A phenylalanine just beyond a short strand is the landmark of this site on the target, a FAS1 domain-containing protein from Hyphomicrobiaceae.

Target sequence: MADYKKLQRFRSLMEVAGLRRKIESAGPFTIFAPTDQAILGTKLASQIDFATRNKLRRVLEDHIVVGEFSWEQLAGRRSVLISLSGSKLAIDGQVGIRIGRSRITNSDVLAANGVLHIVDAVISPRDKRAPGV

Starting minibinder, 91 residues: SKERVTISKKSSRKEIKEFARLALEGYREGRRVIATIEGPEKDVIRLNVELFEKFEELLSLPLEEAVEKLADFLAKSFEKYPKLSVEVEVN

That phenylalanine, target F50, lies against binder Y27, V33, A35, F52 and F55. The binder's second strand forms backbone hydrogen bonds with target S46, I48 and F50, while its second helix reaches across to target R9, L13 and V16. All structures and binding outcomes here are computed, not measured. Each candidate applies its changes to the binder, starting from the best design so far.

## Candidate 1

What does I to Y at position 45 do?

Prediction: It gives a better predicted binder and is carried forward. On the second helix, isoleucine touches target L13 and V16. Tyrosine keeps both and adds target S12 and A45, suggesting that its ring spans the space between the target's helix and loop.

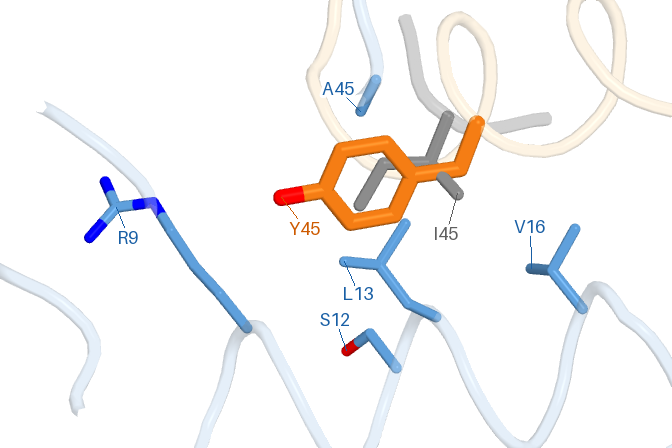
I (gray) to Y (orange) at position 45, with target S12, L13, V16 and A45 in blue. These views use one predicted model apiece and draw its polar contacts as dashes; some don't hold up in repeat predictions, and the text doesn't count them.

## Candidate 2

What about Y to L at position 45?

Prediction: This is a much poorer predicted binder, so Y45 stays. Leucine touches target R9 and A45 but gives up S12, L13 and V16, and binder R46 also leaves target V16. Hydrophobic character alone seems insufficient here.

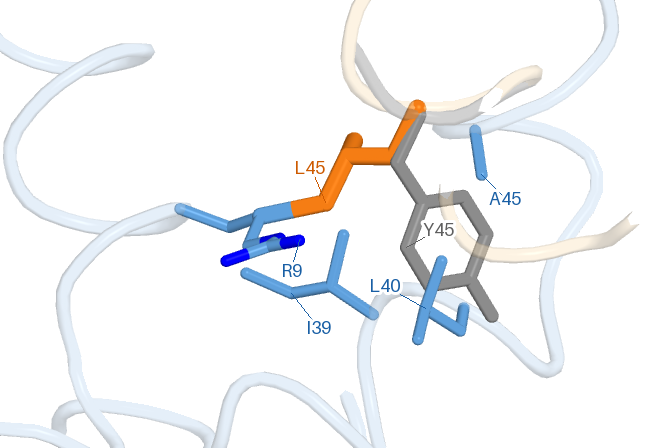
Y to L at position 45, overlaid on the new pose near target R9, I39, L40 and A45.

## Candidate 3

How does L to W at position 51 fare?

Prediction: The result is a far poorer predicted binder. Leucine on the second helix rests against target I48. With tryptophan the binder cannot be placed reliably, so crowding by the larger ring is only a guess.

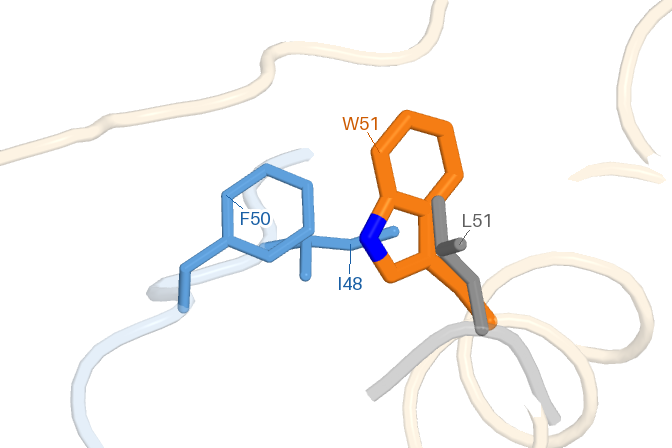
L to W at position 51, beside target I48 and F50.

## Candidate 4

What follows from N to Q at position 48?

Prediction: A much poorer predicted binder results. This helix asparagine hydrogen-bonds to the backbone of target A45 and touches target I48 and L56. Glutamine keeps I48, loses L56 and bonds to the backbone of target L44 instead. Its extra length probably mismatches the loop.

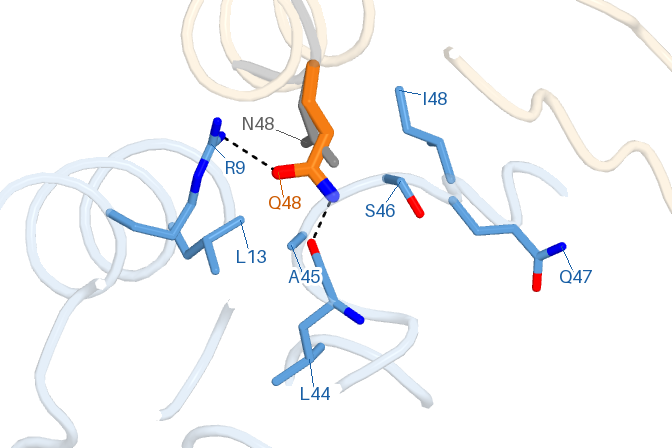
N to Q at position 48, overlaid on the new pose near target L44, A45 and I48.

## Candidate 5

What happens with A to E at position 35 plus L to N at position 51?

Prediction: Together they make a far poorer predicted binder, with no dependable placement. Both original residues contact target I48, and binder A35 also touches target F50. Polar groups may be costly beside that hydrophobic pair, though neither change is isolated.

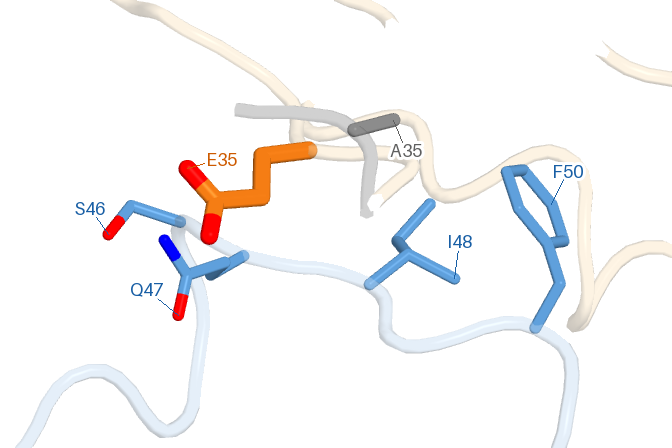
A to E at position 35, overlaid on the earlier pose near target I48 and F50.

## Candidate 6

What is the effect of V to A at position 49?

Prediction: The design becomes a much poorer predicted binder. Valine reaches from the helix to target L56, whereas alanine makes no lasting contact. Binder E56 also loses its salt bridge to target K55. A methyl group appears too short to bridge the gap.

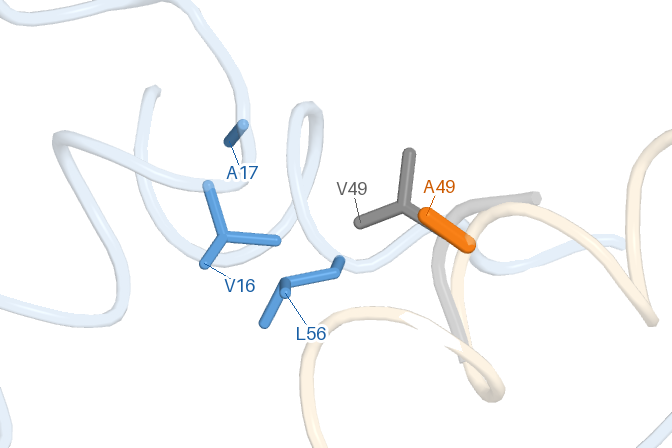
V to A at position 49, with target V16, A17 and L56.

## Candidate 7

How does V to I at position 33 compare?

Prediction: It is a comparable predicted binder, and V33 stays. Either strand residue lies against target F50 and shares a backbone hydrogen bond with it. That bond uses no side-chain atoms, which may explain the tolerance.

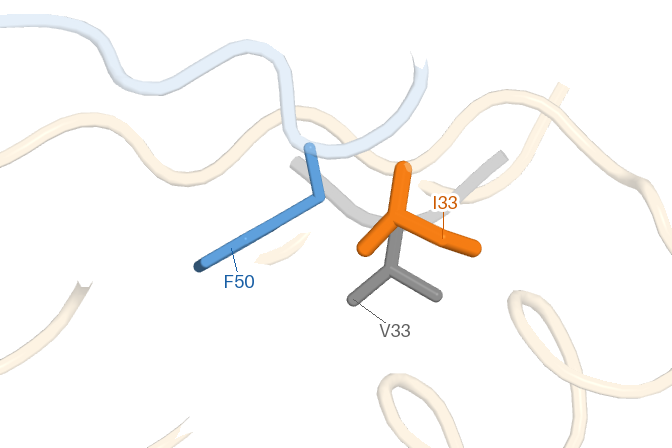
V to I at position 33, next to target F50.

## Candidate 8

What comes of L to E at position 51?

Prediction: This candidate is a far poorer predicted binder. Leucine covers target I48, while the glutamate variant has no trustworthy modelled arrangement. A charge probably suits this nonpolar spot badly, and the tryptophan result suggests that size matters too.

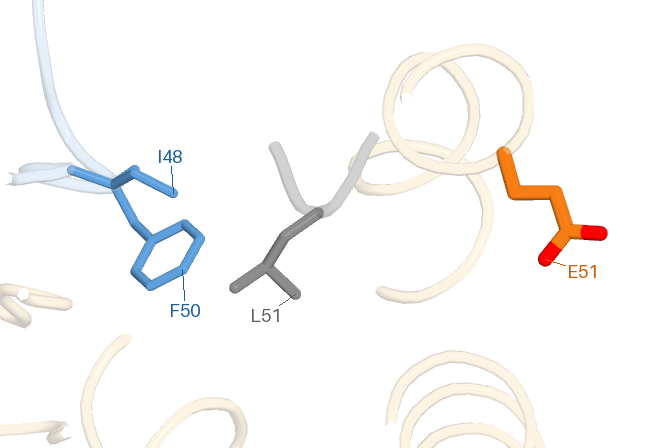
L to E at position 51, overlaid on the earlier pose near target I48 and F50.

## Candidate 9

What do R to Y at position 32 and A to Q at position 35 do together?

Prediction: They yield a much poorer predicted binder whose placement is uncertain. Tyrosine cannot reproduce the salt bridge from binder R32 to target D49, and glutamine may not fit where alanine meets target F50. Either strand change could be responsible.

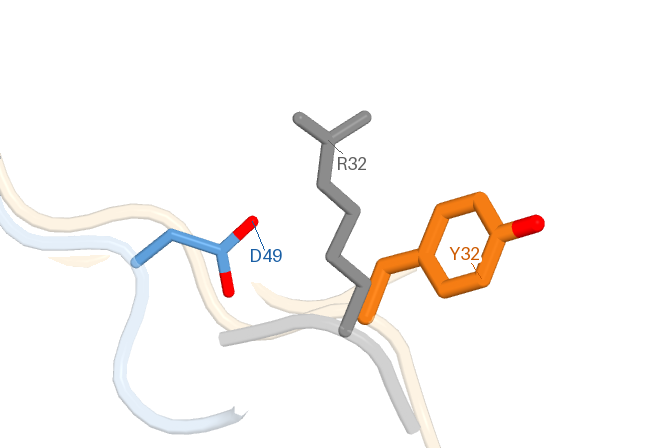
R to Y at position 32, overlaid on the earlier pose beside target D49.

## Candidate 10

How does the design respond to Y to S at position 27?

Prediction: It is a far poorer predicted binder. Tyrosine extends from the first helix to target F50. Serine is presumably too short to do so, although the complex is too uncertain to show its contacts.

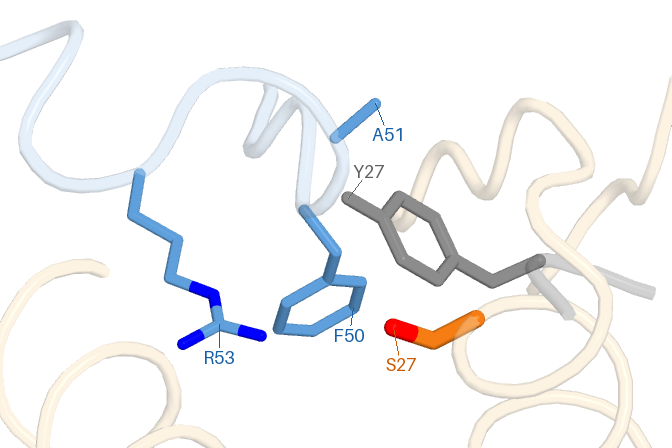
Y to S at position 27, with target F50, A51 and R53.

## Candidate 11

What about F to I at position 52?

Prediction: The outcome is a similar predicted binder, and F52 is retained. Isoleucine keeps this helix position's contacts with target I48 and K55 but loses target F50. Other binder residues surround F50, perhaps making that contact dispensable.

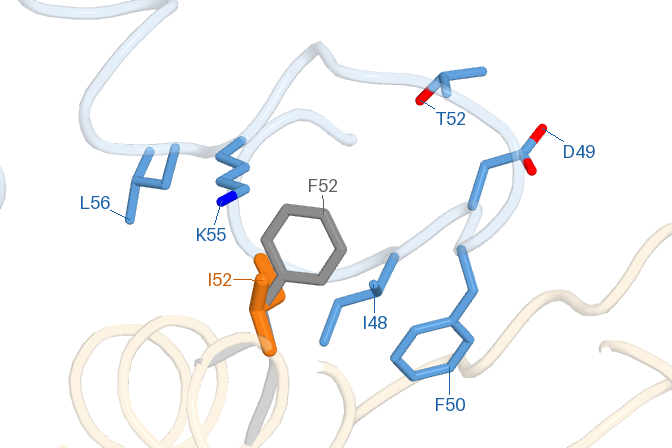
F to I at position 52, near target I48, F50 and K55.

## Candidate 12

Where do I to K at position 34 and N to V at position 48 lead?

Prediction: They produce a much poorer predicted binder that cannot be positioned with confidence. Binder I34 lies across target Q47 and D49, and lysine may fit there less well. Valine cannot make asparagine's side-chain hydrogen bond to target A45. The two effects cannot be separated.

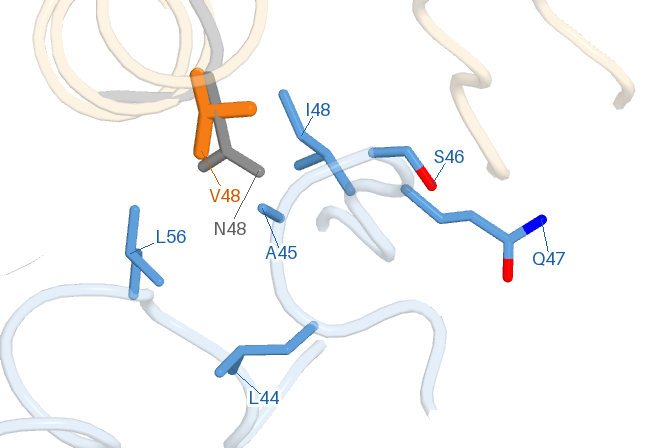
N to V at position 48, overlaid on the earlier pose near target A45, I48 and L56.

## Candidate 13

What does V to F at position 49 do?

Prediction: This is a better predicted binder and becomes the best design so far. Where valine touches only target L56, phenylalanine also reaches target V16, A17 and R57. Alanine, valine and phenylalanine fare progressively better, suggesting a hydrophobic hollow with room to fill.

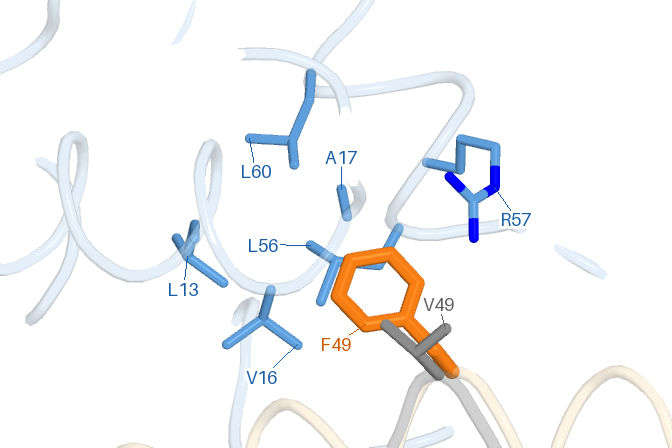
V to F at position 49, among target V16, A17, L56 and R57.

## Candidate 14

How do R to N at position 46 and F to M at position 55 fare?

Prediction: The pair gives a far poorer predicted binder, with no reliable complex to inspect. Beforehand, binder R46 touches target V16 and binder F55 touches target F50. Losing either arginine's reach or the ring-to-ring contact could matter.

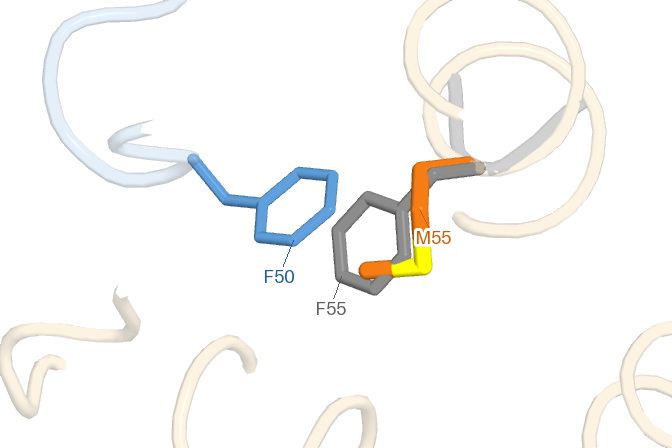
F to M at position 55, overlaid on the earlier pose beside target F50.

## Candidate 15

What happens with Y to W at position 45?

Prediction: It makes a poorer predicted binder, so tyrosine remains. Tryptophan keeps target S12, L13 and A45 and gains R9, but both it and binder R46 lose target V16. Leucine also misses V16, so reaching it from position 45 may be important.

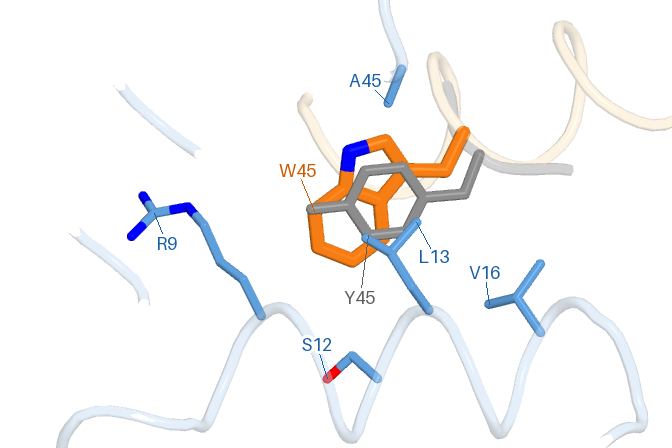
Y to W at position 45, with target R9, S12, L13, V16 and A45.

## Candidate 16

What is the effect of E to W at position 41?

Prediction: A better predicted binder emerges, and W41 is kept. Glutamate forms a salt bridge with target R9, while tryptophan lies along the target helix at Q8, R9 and S12. Binder Y45 trades its contact with target S12 for packing and a hydrogen bond with R9. Binder F52 gains target F50, and binder R46 loses target V16. Broader coverage seems to outweigh the lost charge pair.

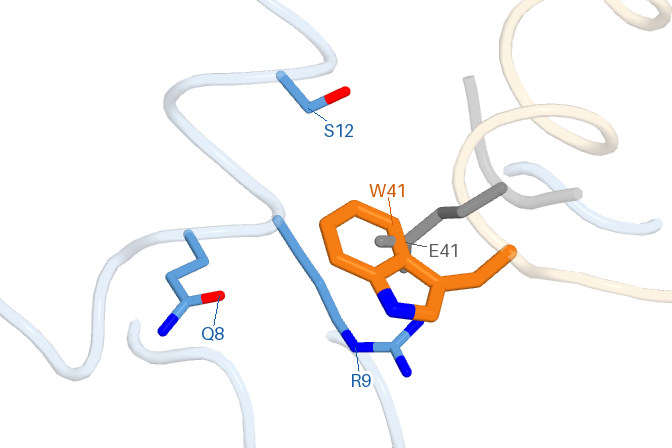
E to W at position 41, alongside target Q8, R9 and S12.

## Candidate 17

What follows from K to Q at position 42 with N to F at position 48?

Prediction: This is a poorer predicted binder, and neither change is kept. Either residue at helix position 42 only grazes target S12. Phenylalanine spreads over target A45, S46, Q47, I48 and L56 but lacks asparagine's hydrogen bond to the A45 backbone. That loss is a plausible cause, though it is not isolated.

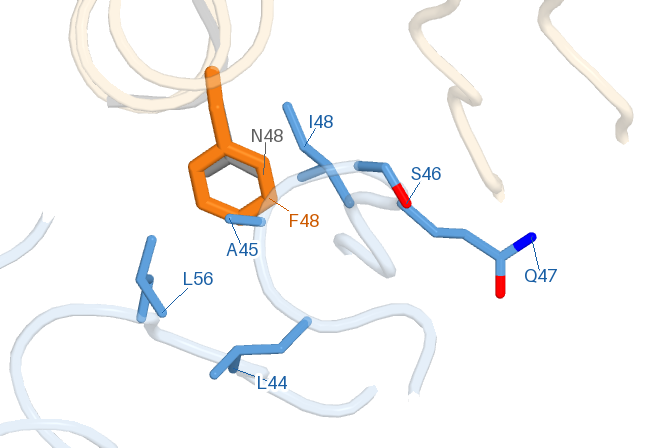
N to F at position 48, against target A45, S46, Q47, I48 and L56.

## Candidate 18

What do N to S at position 48 and F to W at position 55 do together?

Prediction: They give a better predicted binder, and both are kept. Serine preserves the hydrogen bond to target A45 and nestles against it, giving up target I48. Tryptophan maintains the contact with target F50. Binder E56 gains a salt bridge to target R53, while binder F52 leaves F50. Both changes conserve useful-looking chemistry, but neither can be credited alone.

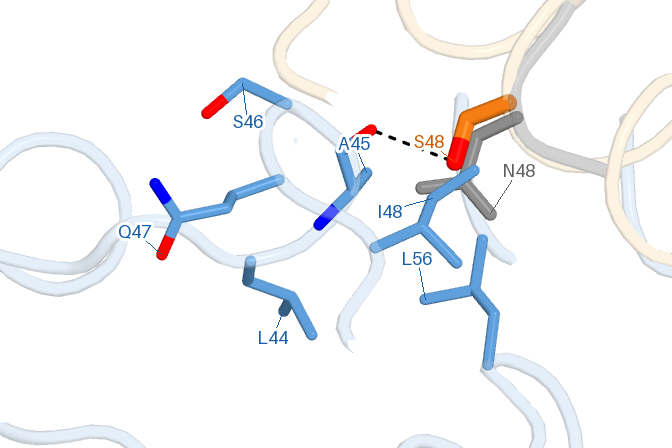
N to S at position 48, near target A45, S46 and I48.

## What the target wants

The best design overall carries W41, Y45, S48, F49 and W55. It is a far better predicted binder than the start, with a confidently modelled interface.

Final sequence: SKERVTISKKSSRKEIKEFARLALEGYREGRRVIATIEGPWKDVYRLSFELFEKWEELLSLPLEEAVEKLADFLAKSFEKYPKLSVEVEVN

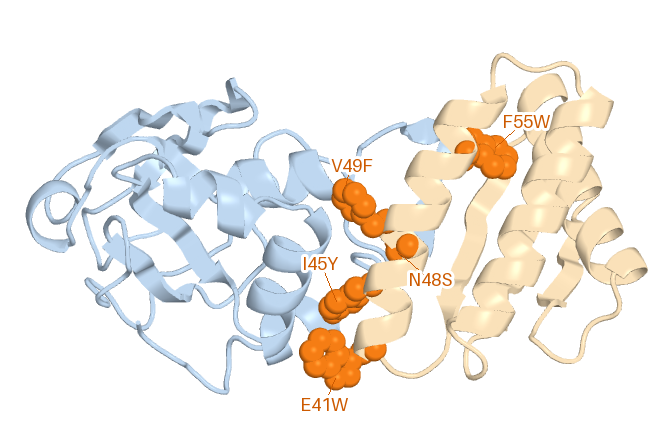
The final complex, with the target pale blue, the binder pale orange and side chains that differ from the start as orange spheres.

The predictions favor a binder strand that pairs with the target backbone through positions 33, 35 and 37, with R32 facing target D49. Around target I48 and F50, they favor Y27, small A35, L51 and an aromatic ring at 55, although the evidence for 32, 35 and 55 comes only from paired changes. Isoleucine is tolerated at 33 and 52.

Along the binder's second helix, they favor tryptophan at 41 against target R9, tyrosine at 45 between the target's helix and loop, and phenylalanine at 49 between target V16 and L56. Position 48 appears to need a short polar side chain that bonds to the backbone of target A45.

The predictions argue against shrinking binder positions 27 or 49, placing charge or extra bulk at 51, using leucine or tryptophan at 45, and putting long polar side chains at 35 or 48.